The target is a GFA family protein from Sphingomonadales.

Target sequence: MTIARHAHCRCGQLTATCFGAPVRVSACHCRACQRRTGGPFSAQARFPIDKVTIAGAFRVWERVAESGRHAWYRWCGECGGTIAYTNEGLDGLIAIPIGAFADDANDVELHP

Starting nanobody, numbered sequentially along the chain: QVQLVESGGGSVQAGGSLRLSCAASGTISDFFVVGWFRQAPGKEREGVAALFIKDRLRYYADSVKGRFTVSLDNAKNTVYLQMNSLKPEDTALYYCAAAKGSIKEVDGPEDYDYWGQGTQVTVSA

Predicted structure:
């Protein structure tokens, strides 16, 4: 049985539907993640990208780390919420900010 | 100079299927994103689907989600748009578009640098 988890931005127009269990749930306390999120750490669940469907219009922000590896953040141009991002070196995986699942009945399992 | 050429358009009855192809003269894996847009008579061009080449993220407009599928064949240097359960409102000129650098809006035509000439899709009731 495959569980569907539903994430969305603050205004709701940009959504991610994620099927199955995340491969990884993580938190990052680096300063870049603190600045990006406005919190003391970022928390994200990573899924196989083939198990995730994105709907709604989004903007893309590209970040280049000191290693030279790229990350691509997809975010809502209406309300600013990040729905997903992908990273060089983590091929085939997509990260969903755990807070985007706040209304989903299954979000407790995703907290680091 | 990269050129994009669409093919596979045609006429089909409602409920039917078509598969569009977008062949690139250069290496398609060098693009950041390949998108499909469409324009019906009297309407503005709208984004339909997109494939982000490096990370394989797929985007679909709400009007086609669940019916259309975008895919890539690296060996053939071609992006496909599989269109199932076609409706008369899908009738439009369909364009393949691409960008080599990052884009800002997935469905924004201004962000795409390369465009094909379009292929007509007509869906009869």
């Amino acid at each position: 049985m495959t569980i569907a988890r539903h994430a969305h931005c603050r205004c709701g127009q940009l959504t991610a539907t994620c099927f199955g269990a995340p491969v990884r749930v993580s938190a990052c306390h680096c300063r870049a993640c603190q600045r990006r999120t406005g919190g003391p750490f970022s928390a994200q669940a990573r899924f196989p990208i083939d198990k995730v469907t994105i709907a709604g219009a989004f903007r893309v922000w590209e970040r280049v780390a000191e290693s030279g590896r790229h990350a691509w953040y997809r975010w809502c141009g209406e309300c600013g919420g990040t729905i997903a991002y992908t990273n060089e070196g983590l091929d085939g995986l997509i990260a969903i900010p755990i807070g985007a699942f706040a209304d989903d009945a299954n979000d407790v399992e995703l907290h680091p | 100079q990269v050129q994009l050429v669409e093919s596979g358009g045609g006429s089909v009855q409602a409920g039917g299927s078509l598969r569009l192809s977008c062949a690139a003269s250069g290496t398609i894996s060098d693009f950041f994103v390949v998108g499909w847009f469409r324009q019906a008579p009297g309407k503005e061009r709208e984004g339909v689907a997109a494939l982000f080449i490096k990370d394989r993220l797929r985007y679909y407009a709400d009007s086609v989600k669940g019916r259309f599928t975008v895919s890539l064949d690296n060996a053939k240097n071609t992006v496909y748009l599989q269109m199932n359960s076609l409706k008369p409102e899908d009738t439009a000129l369909y364009y393949c578009a691409a960008a080599k650098g990052s884009i800002k809006e997935v469905d924004g035509p201004e962000d795409y640098d390369y465009w094909g000439q379009g292929t007509q899709v007509t869906v009869s009731a």

All structures and outcomes here are computed predictions rather than measurements.

## Step 1: R58→K

R58→K in the binder's CDR2 is predicted to be neutral. Arginine only grazes target I49, D50, V52 and I54, and lysine grazes just I54, so there seems little to lose. The starting design remains the current lead.

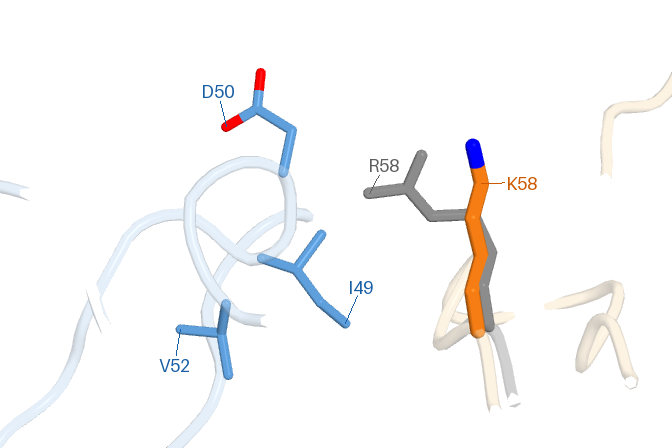
R58→K near target I49, D50 and V52, with the old side chain gray, the new one orange and the target blue. In every panel, a dashed line is a polar contact in that particular model; the description keeps to bonds found in a majority of the models.

## Step 2: D107→S

With D107→S in CDR3, predicted binding is unchanged. Aspartate brushes target A57, while serine makes no lasting contact, suggesting that this marginal touch contributes little. The change is not kept.

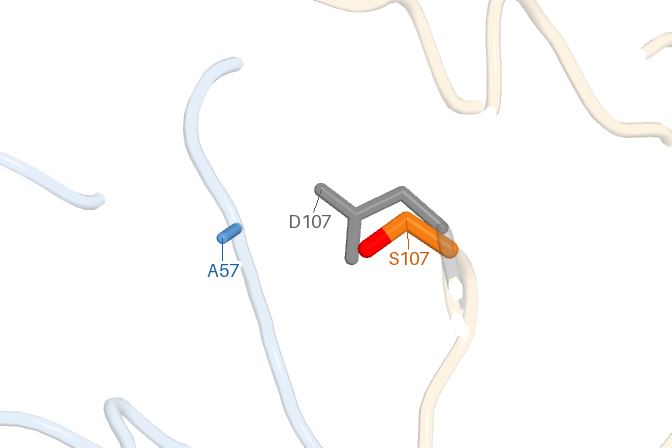
D107→S beside target A57.

## Step 3: E105→D

E105→D in CDR3 is predicted to be neutral. Both acids lie against target R59 and form a salt bridge with it, so the pairing appears to tolerate a shorter side chain. The current lead keeps glutamate.

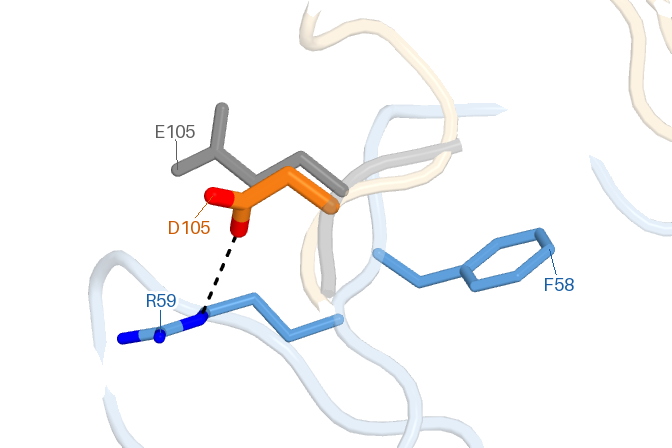
E105→D with target F58 and R59.

## Step 4: F52→Y

F52→Y in CDR2 is predicted to be strongly deleterious and is dropped. Phenylalanine nestles against target F58, V60 and R74, whereas the variant cannot be placed reliably. The added hydroxyl may lack room or a hydrogen-bond partner here.

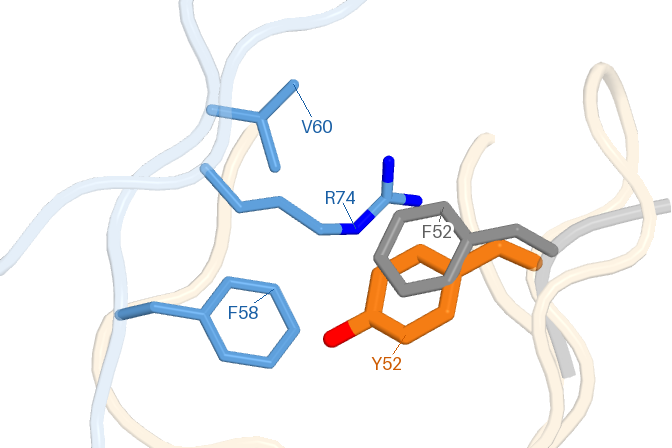
F52→Y among target F58, V60 and R74.

## Step 5: L57→N

Predicted binding is sharply reduced by L57→N in CDR2, so leucine stays. It sits in a largely nonpolar patch formed by target I49, I54, F58 and R74. The variant has no dependable modelled position, plausibly because burying a polar amide there is costly.

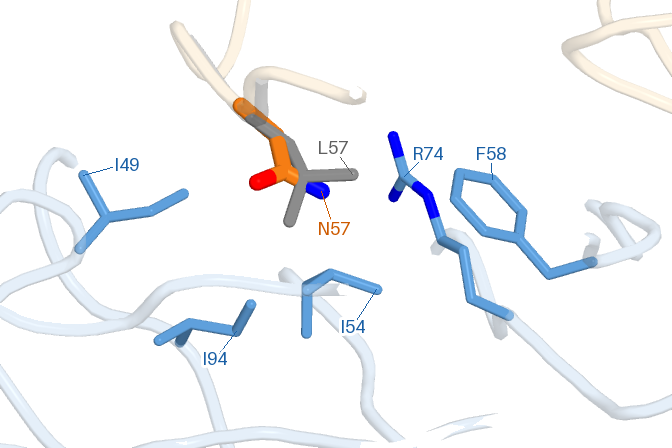
L57→N, overlaid on the earlier design's pose, with target I49, I54, F58, R74 and I94.

## Step 6: L57→I

L57→I leaves predicted binding unchanged. Isoleucine retains target F58 and R74 and trades I49 and I54 for I94, while binder K65 loses target A55. The patch seems to accept either aliphatic shape, and the current lead stands.

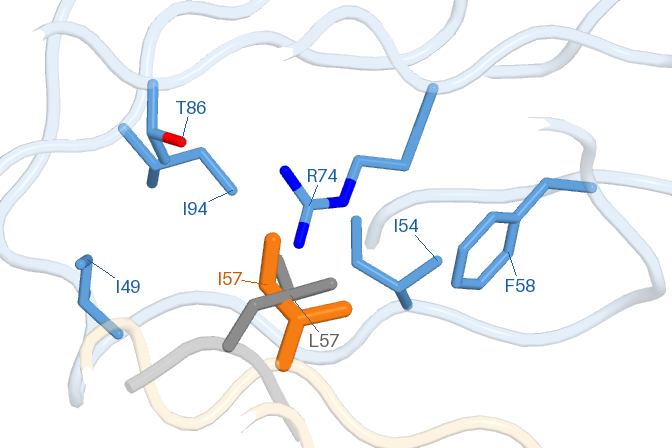
L57→I with target I49, I54, F58, R74 and I94.

## Step 7: D55→E and D107→E

Together, D55→E in CDR2 and D107→E in CDR3 are predicted to be beneficial, giving a new current lead. Binder E55 preserves the salt bridge to target R74 and the hydrogen bond and packing with T86. Binder E107 rests against target A57, which aspartate only skimmed.

Elsewhere, binder F52 loses target V60, but binder R58 gains hydrogen bonds to the backbone of target D50, V52 and I54. The longer acids may let the loops settle better, though neither can be credited separately.

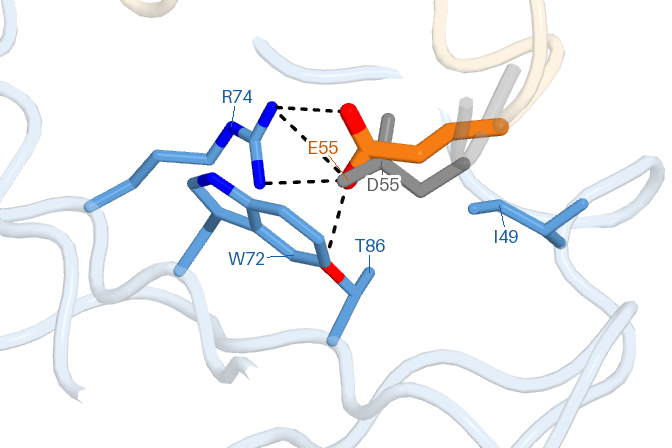
D55→E with target I49, W72, R74 and T86.

## Step 8: S102→T

Predicted binding is improved by S102→T in CDR3, which joins the current lead. Serine hovers at the edge of target V60, E62 and W72. Threonine fits against all three and hydrogen-bonds to E62 and W72. Its extra methyl probably adds packing while holding the hydroxyl in a useful orientation.

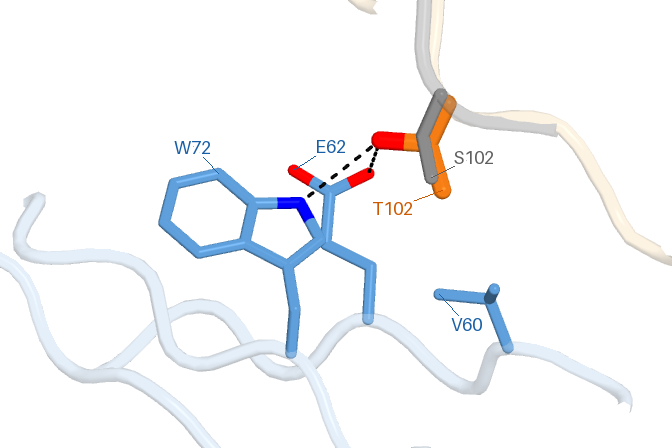
S102→T with target V60, E62 and W72.

## Step 9: E107→W

E107→W is predicted to be deleterious and is not adopted. Despite its size, tryptophan finds no steady partner, and the contact with target A57 disappears. CDR2 and its neighbours respond too: binder Y59 gains contacts with target I54 and G56, but binder L57 loses target I94, binder Y60 loses target T53, and binder R58 loses its backbone bond to target I54. Bulk here may disturb how the binder sits.

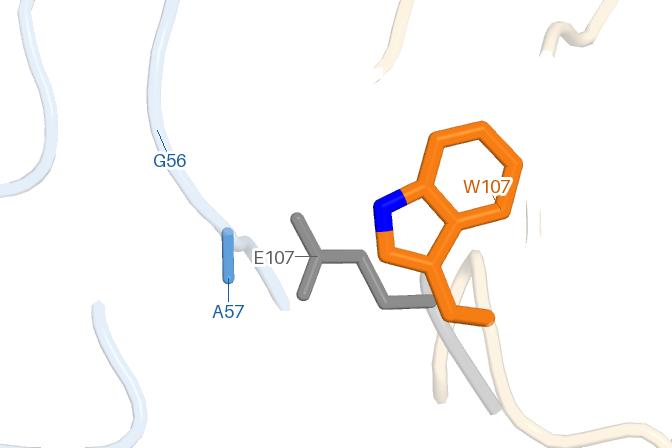
E107→W near target G56 and A57.

## Step 10: R58→K and T102→S

Combining R58→K with T102→S reduces predicted binding, and both are discarded. Lysine maintains the backbone bond to target I54, but serine gives up threonine's packing and its hydrogen bonds to target E62 and W72. Since this reverses step 8, serine is the likelier cause, although lysine was tested alone only in the starting design.

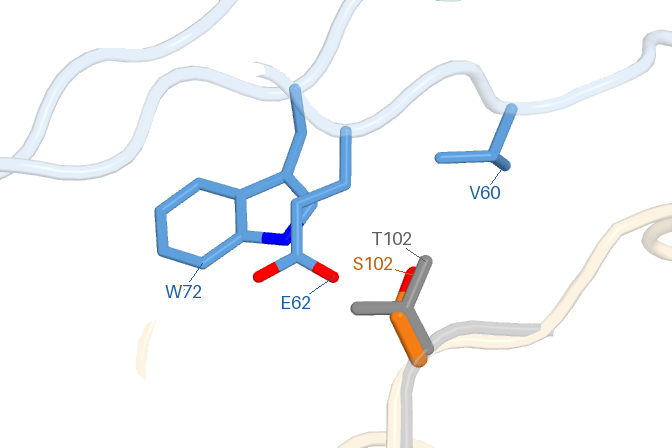
T102→S with target V60, E62 and W72.

## Step 11: L57→Y and V106→I

L57→Y with V106→I in CDR3 is predicted to be highly deleterious, so neither carries forward. In the current lead, leucine contacts target I49, I54, R74 and I94, and valine lies against target F58, sharing a backbone hydrogen bond with it. The variant yields no trustworthy arrangement. Tyrosine may overfill leucine's site, but the two effects cannot be separated.

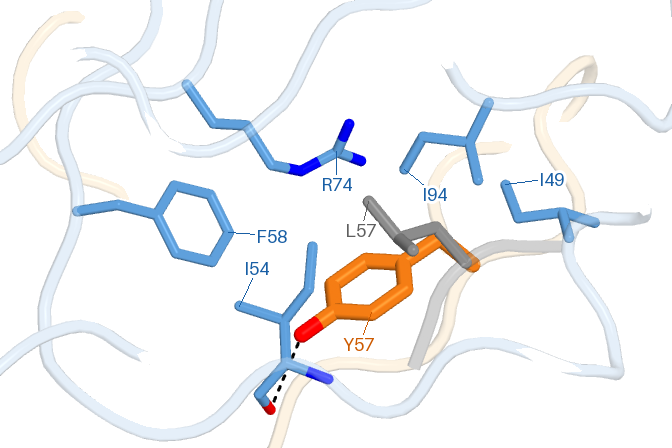
L57→Y with target I49, I54, F58, R74 and I94.

## Step 12: F52→Y

Applied to the current lead, F52→Y greatly reduces predicted binding and is dropped. Tyrosine retains target F58 but loses R74. Binder R58 and Y60 also lose their backbone bonds to target I54, and Y60 leaves target T53. As in step 4, the hydroxyl seems hard to accommodate, here apparently loosening the neighbouring backbone pairing.

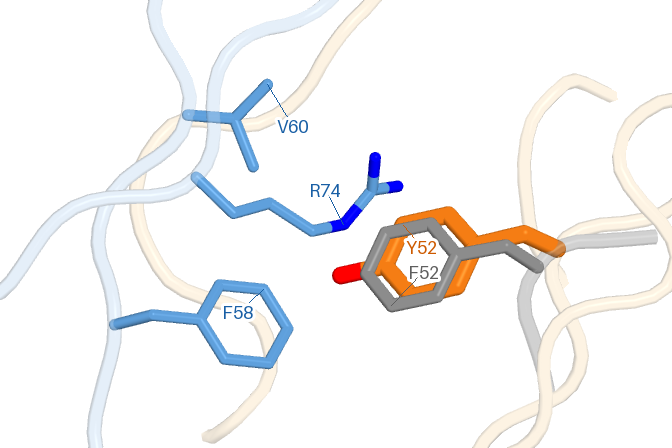
F52→Y with target F58, V60 and R74.

## Step 13: R58→S and V106→I

The pair R58→S and V106→I is predicted to be strongly deleterious and is set aside. Isoleucine preserves valine's contacts with target F58 and adds A57, while serine loses the backbone bond to target I54. Also gone are binder Y60's backbone bond to target G56, binder T102's packing with target W72, and binder E107's contact with target A57. Either change could underlie this widespread loosening.

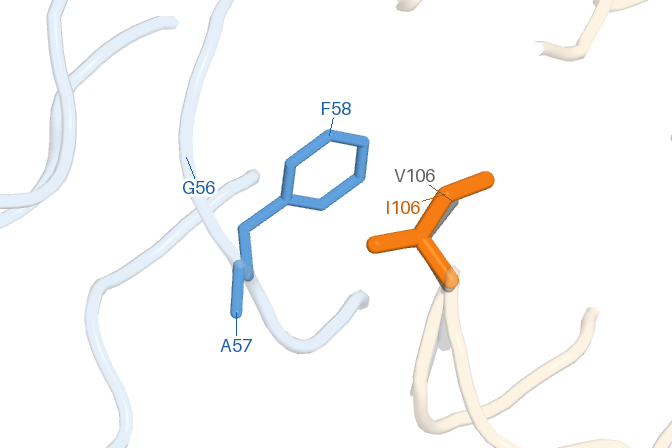
V106→I with target G56, A57 and F58.

## Step 14: V106→T and E107→F

Predicted binding is reduced with V106→T and E107→F, leaving the current lead in place. Threonine is valine-shaped but polar, and it only grazes target F58, without the backbone bond. Phenylalanine does not hold on to target A57. New contacts from binder E55 to target W72 and binder Y59 to target G56 accompany the same losses at binder L57, R58 and Y60 as in step 9. An aromatic at binder position 107 may therefore be part of the problem.

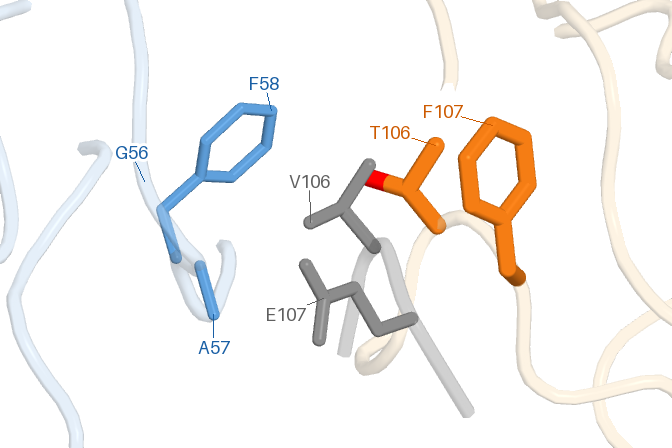
V106→T and E107→F with target G56, A57 and F58.

## Step 15: R58→K and E107→G

R58→K plus E107→G is predicted to be deleterious, and neither is retained. Lysine now lacks the backbone bond to target I54, and glycine loses target A57. Binder E105's salt bridge to target R59 also goes, along with binder Y60's bond to target G56 and binder T102's packing with target W72. Glycine might make CDR3 too flexible, though lysine could contribute.

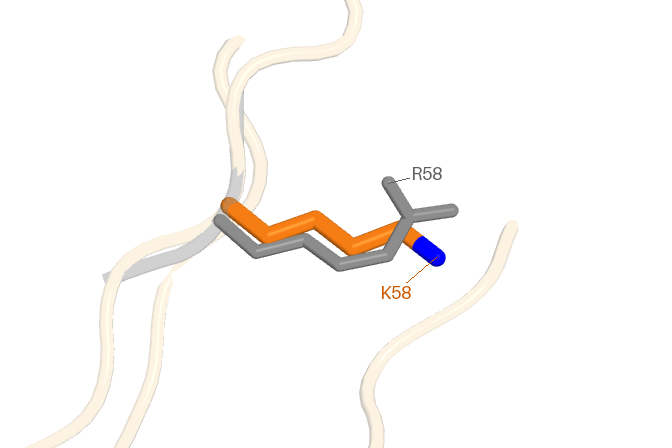
R58→K, with no target residue close enough to be drawn.

## Step 16: R58→N and E105→Q

With R58→N and E105→Q, predicted binding is greatly reduced, so the current lead holds. Asparagine loses the backbone bond to target I54, and binder L57 slips off target I49. Glutamine still lies against target R59 but has no charge for a salt bridge. Aspartate's tolerance in step 3 fits a need for charge, without showing which change costs more here.

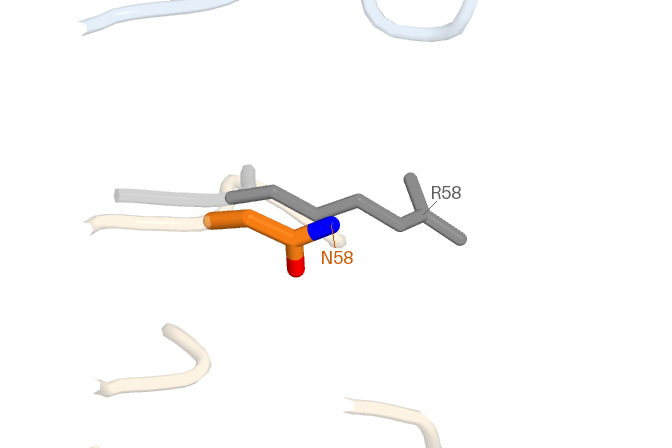
R58→N, with no target residue near enough to show.

## Step 17: Y59→V

Y59→V in CDR2 is predicted to be beneficial and becomes part of the current lead. Tyrosine contacts only target F58, while valine reaches both I54 and F58. Binder L57 gives up target R74, and binder T102 no longer packs with target W72, though their hydrogen bond remains. A compact, β-branched side chain plausibly suits this stretch, which pairs with the target's backbone like a strand.

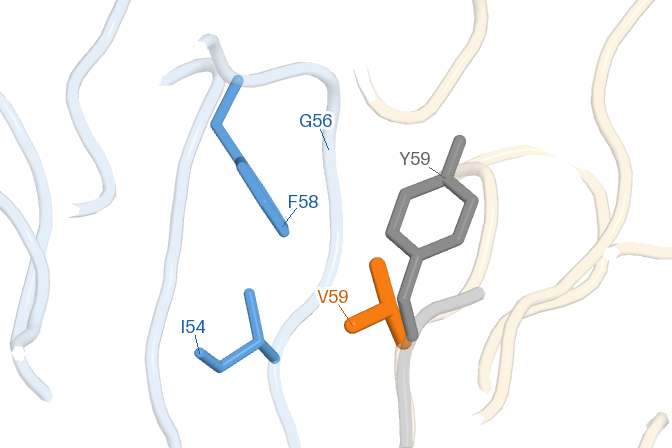
Y59→V with target I54, G56 and F58.

## Step 18: L57→Y and V106→Y

Predicted binding is severely reduced by L57→Y with V106→Y, and both are dropped. Leucine had fitted among target I49, I54 and I94, and valine against target F58, but the variant cannot be positioned with confidence. Sharing L57→Y with step 11 hints at crowding there, although that change is never tested alone.

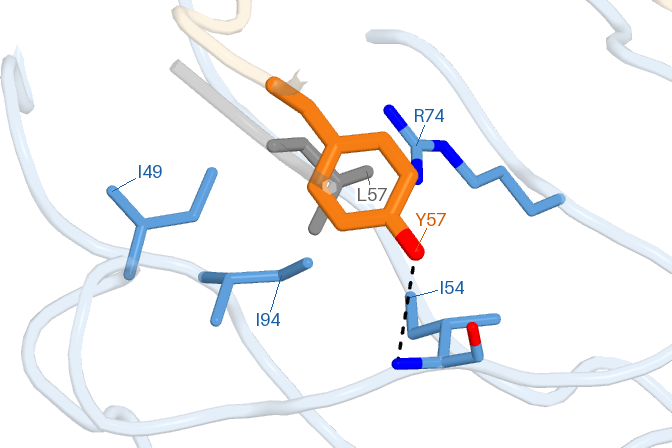
L57→Y with target I49, I54, R74 and I94.

## What the predictions favor

The best design comes from step 17 and carries D55→E, Y59→V, S102→T and D107→E. Its predicted binding is greatly improved over the start, with a confidently modelled interface.

Final sequence: QVQLVESGGGSVQAGGSLRLSCAASGTISDFFVVGWFRQAPGKEREGVAALFIKERLRVYADSVKGRFTVSLDNAKNTVYLQMNSLKPEDTALYYCAAAKGTIKEVEGPEDYDYWGQGTQVTVSA

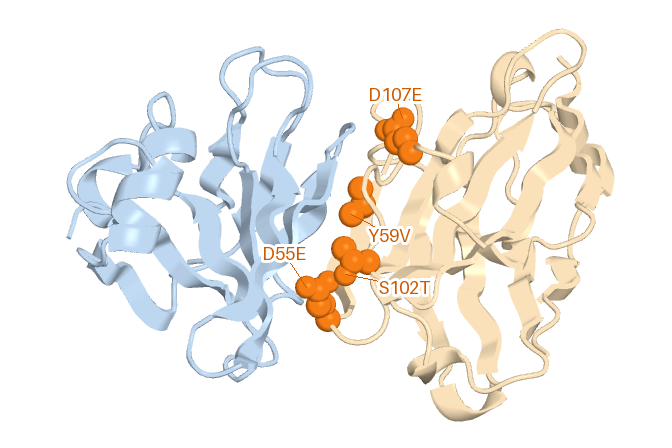
The final complex, with the target pale blue, the binder pale orange and the changed side chains as orange spheres.

The predictions favor a binder that pairs with the target's backbone and fills the adjacent nonpolar surface with closely sized side chains. Binder R58 and Y60 bond to the backbone of target I54, Y60 also to G56, and binder V106 and K104 to target F58 and V60. Around target I49, I54, F58 and I94, the preferred binder residues are phenylalanine at 52, leucine or isoleucine at 57, and valine at 59 and 106.

At the polar margins, the models favor acids at binder 55 and 105, facing target R74 and R59, and threonine at 102 for target E62 and W72. Binder E107 covers target A57, and binder R58 reaches the backbone of target D50 and V52.

The clearest changes to avoid are tyrosine at binder 52, asparagine at 57 and tryptophan at 107. Tyrosine at 57, serine or asparagine at 58, glutamine at 105, replacements for V106, and glycine or phenylalanine at 107 also look unfavorable, but that evidence comes only from paired changes.